Researcher: The target is a TLDc domain-containing protein from Paramecium: MYLGSRDGLKAEYFWNKVNNKDNLLMVFKSKSGSIFGAYSPCKWDYSGSANKQDDTLSSFIFSQTHDQIYNLKENNKNQAIHCHINRGPSYGNYNDININGDFTDGYSELGCDYQFDRNNNKNYKTHLYGQEKPEIQECVIYQIQFN

The starting binder is a nanobody: QVQLQESGGGLVQPGSSLRLSCAASGFTFDDYWMHWVRQAPGKGPEWVSIINHNGLLTNYATSVKGRFSISRDNPSKTLYLQMNSLRPEDSAVYYCARFSPLGLLIIGGLVGSGYRGQGTQVTVSS

Folding the sequences together gives this model.
């Protein structure tokens, strides 16, 4: 439904495609070559409450590069995704995946709302992107049908 | 190392029921979504069912919806497929597979780049 190289790597074009859509799988490639992404059943909606709740705890972040999945923490189900019209896709409360509206700036503090062992992995700020800044080269978004 | 072992297949008559089991080890089973996939002779693999890590979300291929039921028991690290009202077209080798996020995409049609077991044969014949 969305391809960053086709539709544009900017918040305006992102939201034109994803607003009011749910069950989205997002796959990203950063400038470092890292491939990562996330899934949430939540509806992406930049109006109303910014934080969206996932009652099923089905939201997860993944790294294809590291072959790992990071599930939403049970106590953080009300912070599965964060929606703001001027921002790119965000998972958690702007912490675990934070991609700014230009799809180049942002950060990741993996382990805030999504499970990640920071005690044994001090590189939590660079783990997903392969670098501190996202610098997204490609973003592909699919809507997944359940039932 | 990820290990998955299916069991519970067999030769049955049409209309019968079977329950498949899949024993998992070598990974944190409780964190992963799981699938069942089947492959009949001379055909490509067919996705059958998916369950998320906590069991709250399930889905089925149209061909089995209403007849098959996927479940999991996280304490015993076991995935199940209850198959009711079996038909000859259900005959296949059934595989359990650990979910790969890109496997949600039908591009390429296979979950085989993920982790799956050896399979268990189900044959439905009168």
């Amino acid at each position: 439904m969305y391809l960053g190289s086709r539709d544009g790597l900017k918040a305006e074009y992102f939201w034109n495609k994803v607003n009011n859509k749910d069950n989205l799988l997002m796959v990203f490639k950063s400038k470092s070559g890292s491939i990562f992404g996330a899934y949430s059943p939540c509806k992406w909606d930049y109006s109303g409450s910014a934080n969206k709740q996932d009652d099923t705890l089905s939201s997860f972040i993944f790294s294809q590069t590291h072959d790992q999945i990071y599930n939403l923490k049970e106590n953080n189900k009300n912070q599965a995704i964060h929606c703001h019209i001027n921002r790119g896709p965000s998972y958690g409360n702007y912490n675990d995946i934070n991609i700014n509206g230009d799809f180049t700036d942002g950060y990741s503090e993996l382990g805030c709302d999504y499970q990640f062992d920071r005690n044994n992995n001090k590189n939590y700020k660079t783990h997903l992107y392969g670098q501190e800044k996202p610098e997204i080269q490609e973003c592909v978004i699919y809507q997944i049908q359940f039932n | 190392q990820v290990q998955l072992q299916e069991s519970g297949g067999g030769l049955v008559q049409p209309g019968s029921s079977l329950r498949l089991s899949c024993a998992a080890s070598g990974f944190t089973f409780d964190d992963y979504w799981m699938h069942w996939v089947r492959q009949a002779p001379g055909k490509g693999p067919e996705w059958v069912s998916i369950i998320n890590h906590n069991g709250l979300l399930t889905n089925y291929a149209t061909s089995v919806k209403g007849r098959f039921s996927i479940s999991r028991d996280n304490p015993s690290k076991t995935l199940y497929l209850q198959m009711n009202s079996l038909r000859p077209e259900d005959s296949a080798v059934y595989y359990c597979a650990r979910f790969s996020p890109l496997g949600l995409l039908i591009i390429g049609g296979l979950v085989g780049s993920g982790y799956r077991g050896q399979g268990t044969q189900v044959t439905v014949s009168s």

With each chain numbered sequentially, without an antibody scheme, where do they meet?

Modeller: The structures and binding outcomes here all come from computation, and none is measured. The binder covers a largely hydrophobic strand surface, including target L25, Y39, F60, F62 and I69. Binder W33 in CDR1 and residues of CDR3 pack there, while CDR2 meets the target loops around T56 and F146. Binder R98 and Y115 make polar contacts with target D67.

Researcher: How does L57R, in CDR2, stack up against the starting design?

Modeller: It is predicted to come out ahead. The binder's leucine only grazes target S58, whereas arginine hydrogen-bonds to target N23 and packs against T56 and F146. Its length and polar tip probably suit this rim. This design becomes the reference, the best so far, on which replacements are made.

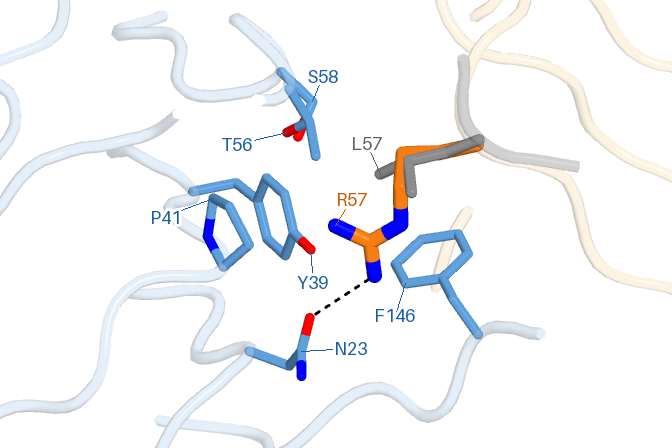
L57R near target N23, T56 and F146, with the old side chain gray, the new one orange and target residues blue. Dashes in these pictures mark polar contacts in a single prediction; the text goes by what most predictions agree on, which may be fewer bonds.

Researcher: Do D31Y and W33L, in CDR1, raise, lower or preserve binding?

Modeller: They lower predicted binding. Position 31 keeps its backbone hydrogen bond to target N71. Leucine at 33 still meets target F60 and F146 but loses Y39 and S58, so it may be too small to replace the indole. Neither replacement is kept.

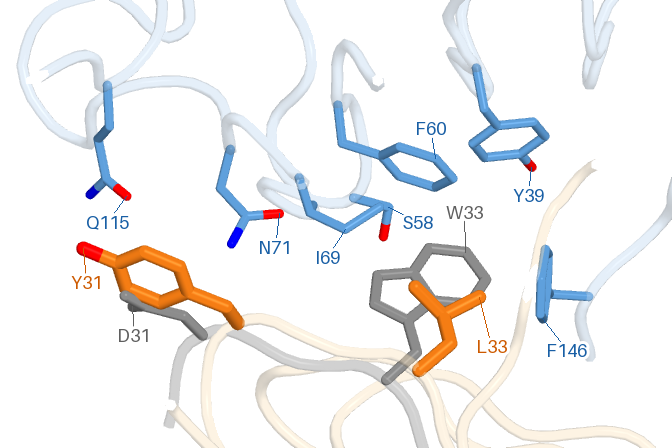
W33L and D31Y with target Y39, S58, F60, N71 and F146.

Researcher: Does D31N, with F99W, L105I and G112D in CDR3, give tighter binding than the reference?

Modeller: No, modelled binding is essentially unchanged, and the reference stays. So do the contacts: binder N31 bonds to target N71, W99 rests on target F60, and I105 on target L25 and Y142. Position 112 makes no lasting contact either way.

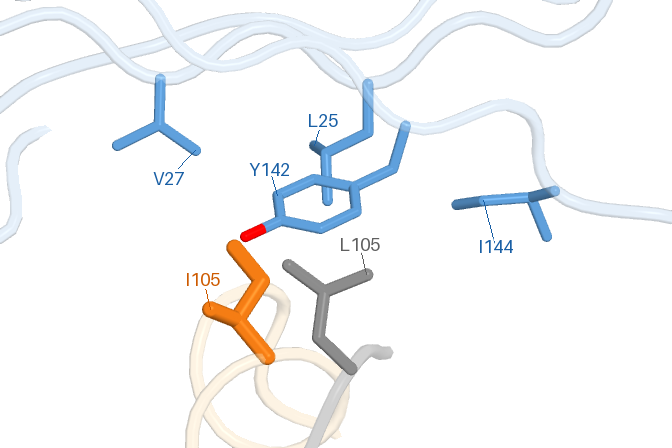
L105I beside target L25 and Y142.

Researcher: Judge H53A in CDR2 with Y115F in CDR3: does binding drop?

Modeller: Yes, it is predicted to drop. Alanine loses the histidine's hydrogen bond to the target L57 backbone and its packing against N71. Phenylalanine lacks the hydroxyl that bonded to target D67. Binder Y32 gains a bond to the D67 backbone, apparently without compensating.

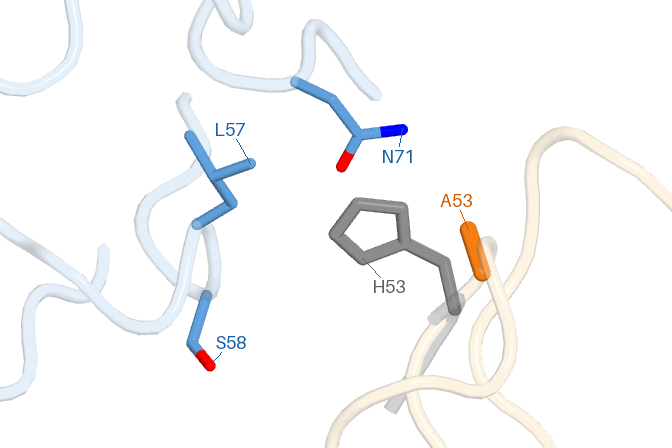
H53A near target L57, S58 and N71.

Researcher: If we introduce D31N with N59H in CDR2, should we expect improvement?

Modeller: Yes, improvement is expected, and both enter the reference. The contacts don't explain it. Binder N31 keeps the backbone bond to target N71, while H59 stays against target F146 and gives up a bond to the Q145 backbone. Either replacement could be responsible.

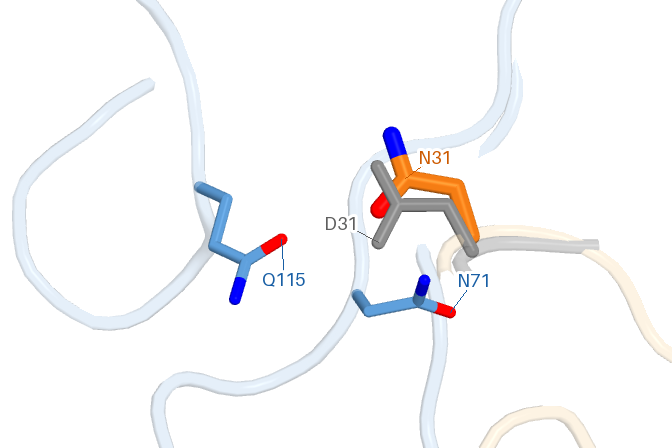
D31N beside target N71 and Q115.

Researcher: Do R98Q, L102K, L104W and L105W, all in CDR3, weaken or strengthen the association?

Modeller: They weaken it in the prediction. Binder L104 lay among target Y39, F60, I144 and F146, but tryptophan meets F60 and F62. Binder W105 loses target L25 and Y142. At target D67, binder K102 makes contact and Q98 has none. The paired tryptophans may be too bulky to seat as the leucines did.

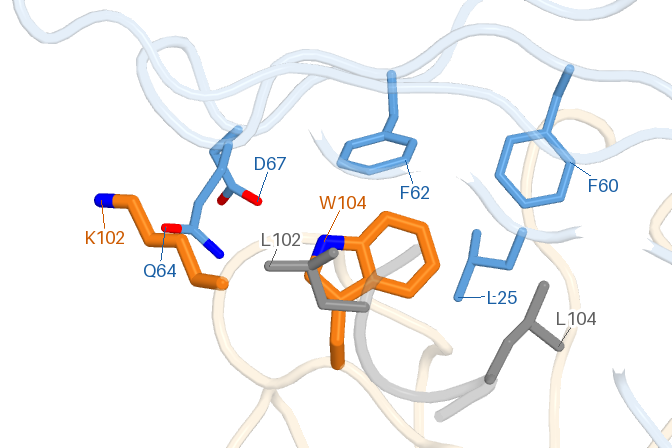
L104W and L102K near target F60, F62 and D67, with the old binder laid onto the new pose.

Researcher: How does H53N with H59N compare with the reference?

Modeller: Its predicted binding falls behind. Binder N53 only brushes target N71, where histidine packed. Binder N59 adds hydrogen bonds to target Q145 and N147, but binder L56 leaves target T56 and R57 loses a bond to target Y39. New hydrogen bonds need not mean a better interface.

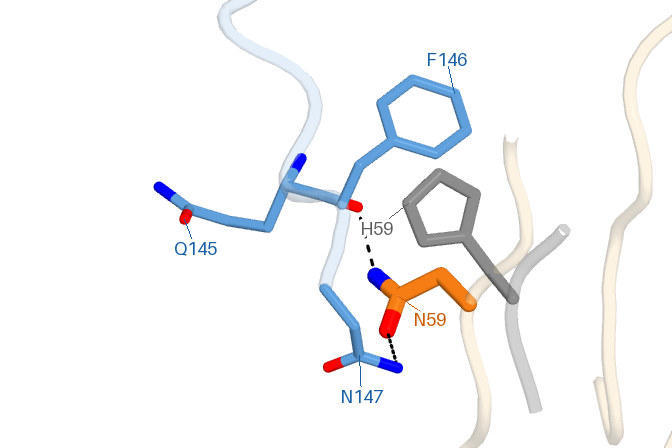
H59N beside target Q145, F146 and N147.

Researcher: Is binding raised, lowered or preserved by W33N, H53L, P101I and L102S, spanning all three CDRs?

Modeller: It is predicted to fall sharply, and the binder cannot be placed reliably. In the reference, W33 covers target Y39, S58 and F60, and P101 covers F60, F62 and I69. Disturbing both may undermine the central packing, though no replacement can be singled out.

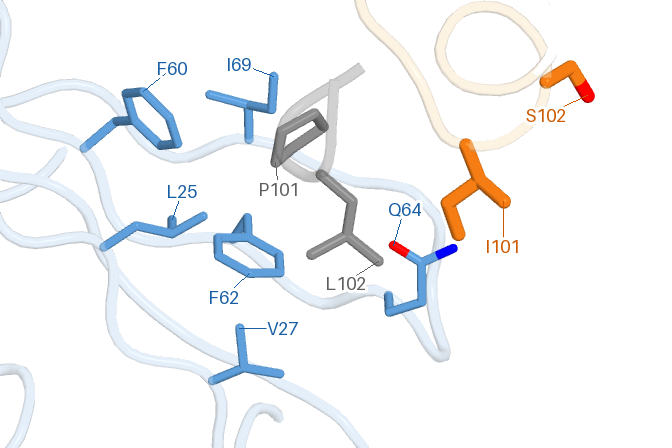
P101I and L102S laid onto the earlier design's pose, near target V27, F60, F62 and I69.

Researcher: Does the design with L105I and Y115T bind more tightly?

Modeller: No, computed binding is about the same, so neither is kept. Isoleucine retains target L25 and Y142. Threonine loses the tyrosine's hydrogen bond to target D67, which suggests that bond is dispensable and points toward H53A in the earlier pairing with Y115F.

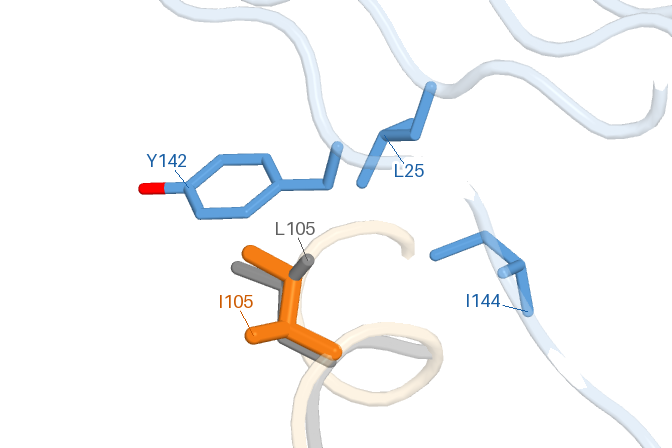
L105I with target L25, Y142 and I144.

Researcher: Take R57N with L104I: does binding drop?

Modeller: Yes, in the prediction it does. Binder N57 keeps target T56 and bonds to S58, but loses arginine's bond to Y39. Binder I104 keeps target I144 and F146 while losing Y39 and F60. Shorter reach at 57 and different branching at 104 could each contribute.

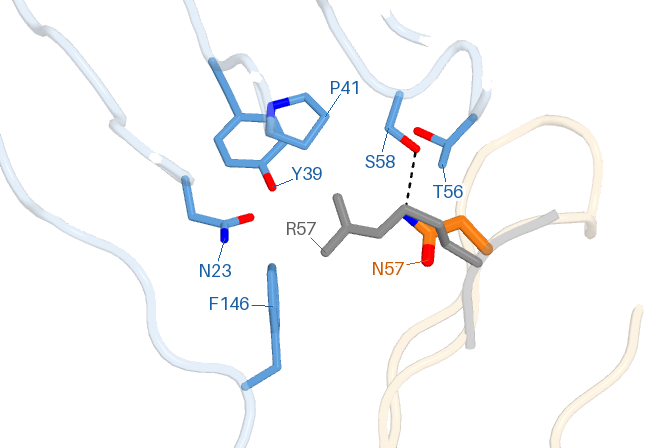
R57N near target Y39, T56 and S58.

Researcher: Should we expect improvement from Y32F in CDR1 and H59N, with I107L and G114A in CDR3?

Modeller: No, expect a decline. Binder F32 still meets target I69, N59 meets target F146 and N147, and neither L107 nor A114 holds a contact. Elsewhere, binder N54 and L56 lose target T56, and Y115 loses its bond to D67, so the cost may be indirect.

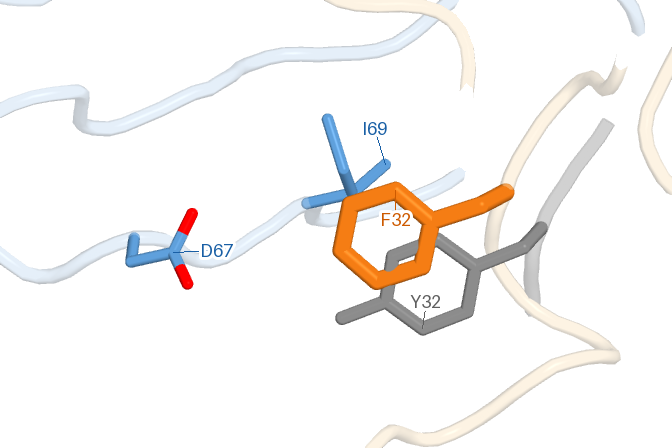
Y32F beside target D67 and I69.

Researcher: Does R98K with P101F strengthen or weaken the association?

Modeller: It greatly weakens the modelled association. Lysine forms a salt bridge with target D67, which arginine only grazed in the reference. Position 101 keeps target F62 but trades F60 and I69 for L25, V27 and Q64, while binder N54 and L56 lose target T56. The binder may sit differently, but these contacts hardly explain so large a fall.

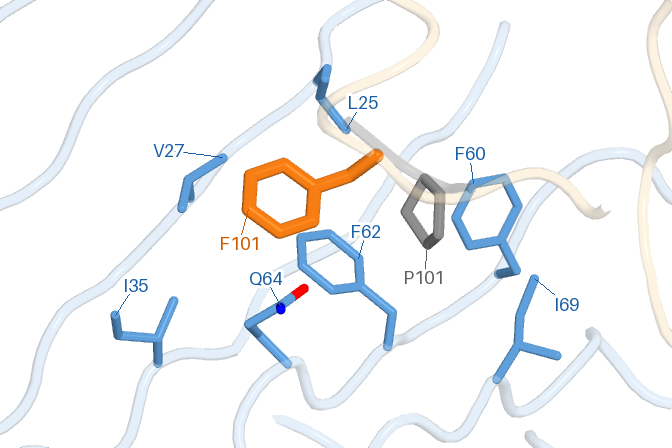
P101F among target L25, V27, F60, F62, Q64 and I69.

Researcher: How does L105I alone stack up?

Modeller: Roughly level with the reference in predicted binding, and it isn't adopted. Both isomers lie against target L25 and Y142, a patch that seems indifferent to where the side chain branches.

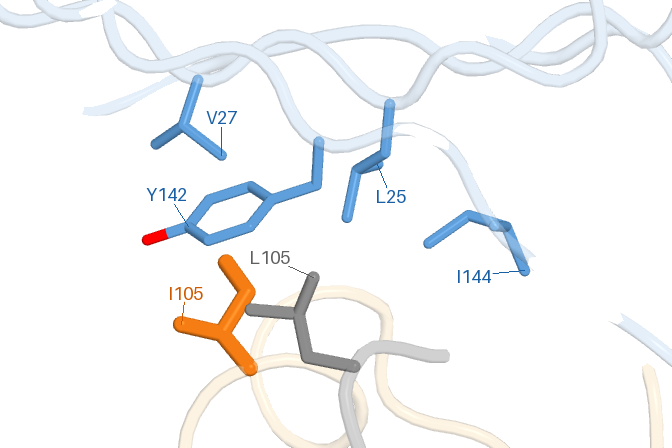
L105I near target L25, V27 and Y142.

Researcher: Does I107L alone raise, lower or preserve binding?

Modeller: It preserves predicted binding, and the reference stands. Isoleucine only skims target F146 and leucine has no persistent contact, so there is probably little to lose.

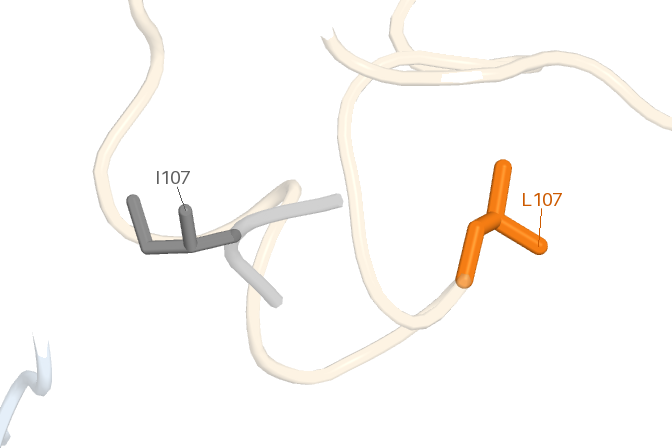
I107L, with the old binder laid onto the new pose.

Researcher: Do D30S in CDR1, N52V in CDR2, P101W and L105I give tighter binding?

Modeller: Yes, predicted binding is tighter, and all four join the reference. Binder W101 gives up target F60 and I69, but packs against V27, F62 and Q64 and hydrogen-bonds to Q64. The indole NH offers a bond that phenylalanine cannot, which might help explain their different outcomes, although neither appears alone. Binder S30 has no stable contact, and V52 loses asparagine's bonds to target T56 and S58. Binder I105 keeps target Y142 as L104 takes over L25.

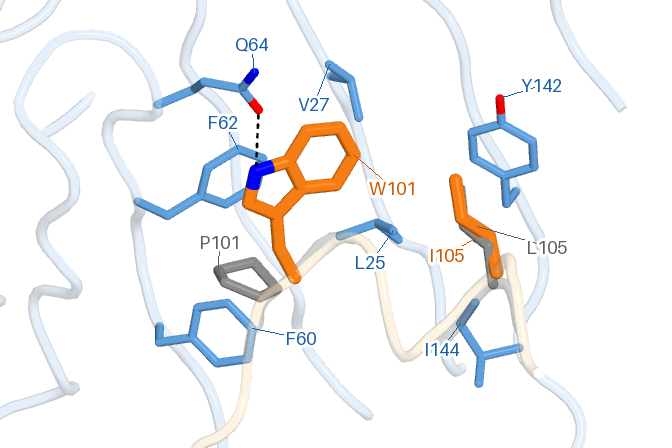
P101W and L105I with target V27, F62, Q64 and Y142.

Researcher: Judge H59Q with W101D: does binding drop?

Modeller: Yes, the predicted drop is large, with no dependable bound arrangement. Aspartate would put a small charged group where tryptophan covered target V27 and F62, a likely poor match. Replacing binder H59, which lay against target F146, may add to the cost.

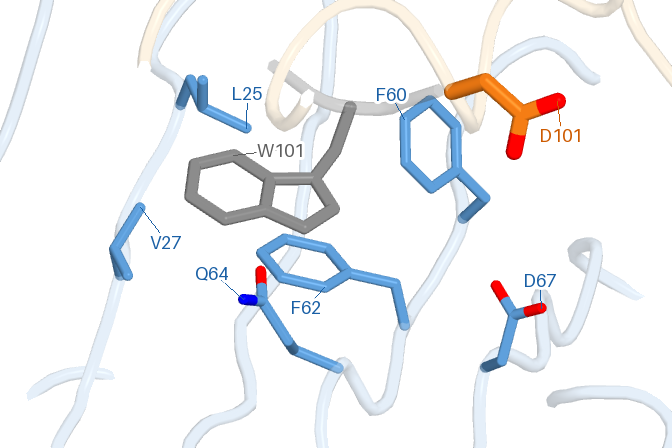
W101D laid onto the earlier design's pose, near target V27, F62 and Q64.

Researcher: If we introduce H53Q, R57G, F99Y and L104I, should the binder improve?

Modeller: No, expect a steep decline. The placement is too uncertain to read new contacts. Glycine removes the arginine side chain that reached target Y39 and S58, and the other replacements alter residues resting on target N71, F60, I69 and Y39. Several supports may fail together.

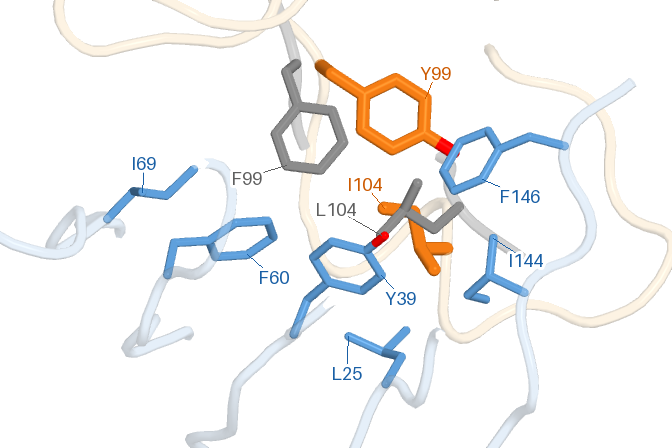
L104I and F99Y laid onto the earlier design's pose, near target Y39, F60, I69 and F146.

Researcher: Does Y32K weaken or strengthen the association?

Modeller: It severely weakens the predicted association, leaving no credible docking. Tyrosine lay against target I69, and a flexible, charged lysine probably cannot substitute for that ring. Phenylalanine kept this contact, though its design also declined.

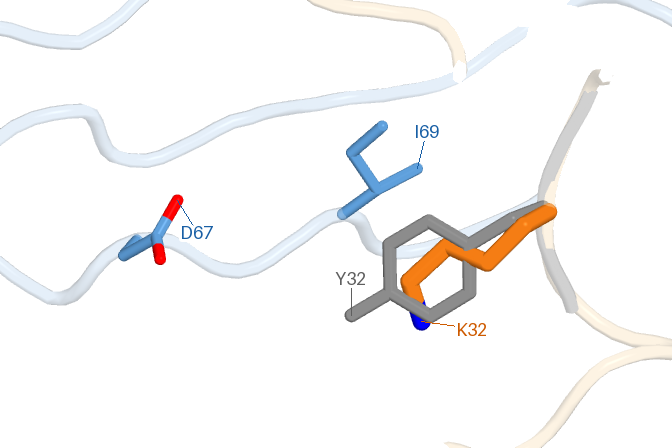
Y32K laid onto the earlier design's pose, near target D67 and I69.

Researcher: Which design is best overall?

Modeller: The one carrying D30S, D31N, N52V, L57R, N59H, P101W and L105I: QVQLQESGGGLVQPGSSLRLSCAASGFTFSNYWMHWVRQAPGKGPEWVSIIVHNGLRTHYATSVKGRFSISRDNPSKTLYLQMNSLRPEDSAVYYCARFSWLGLIIIGGLVGSGYRGQGTQVTVSS

It is predicted to bind far better than the start, with moderate confidence in its interface.

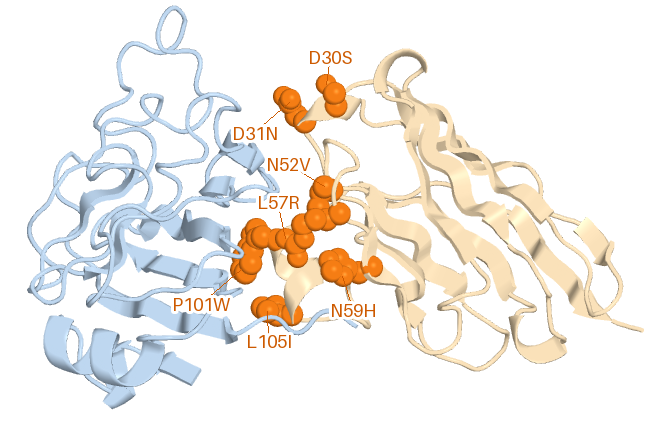
The final complex, with the target pale blue, the binder pale orange and side chains that differ from the start as orange spheres.

Researcher: What does this target want from a binder?

Modeller: The predictions favor a hydrophobic center with a polar rim. On the binder, that means aromatic Y32, W33 and F99 over target I69, Y39 and F60, tryptophan at 101 toward target V27, F62 and Q64, and leucine at 104 reaching target Y39, I144 and F146. At the rim they favor a long hydrogen-bonding arginine at 57, the only gain traced to a single replacement, and histidines at 53 and 59 against target N71 and F146. Positions 105 and 107 accept leucine or isoleucine, and Y115 appears replaceable.

They argue against lysine at 32. With less certainty, because the replacements came in groups, they also disfavor shrinking 33, 53 or 57, putting aspartate, isoleucine or phenylalanine at 101, using isoleucine at 104, and crowding 104 and 105 with tryptophans.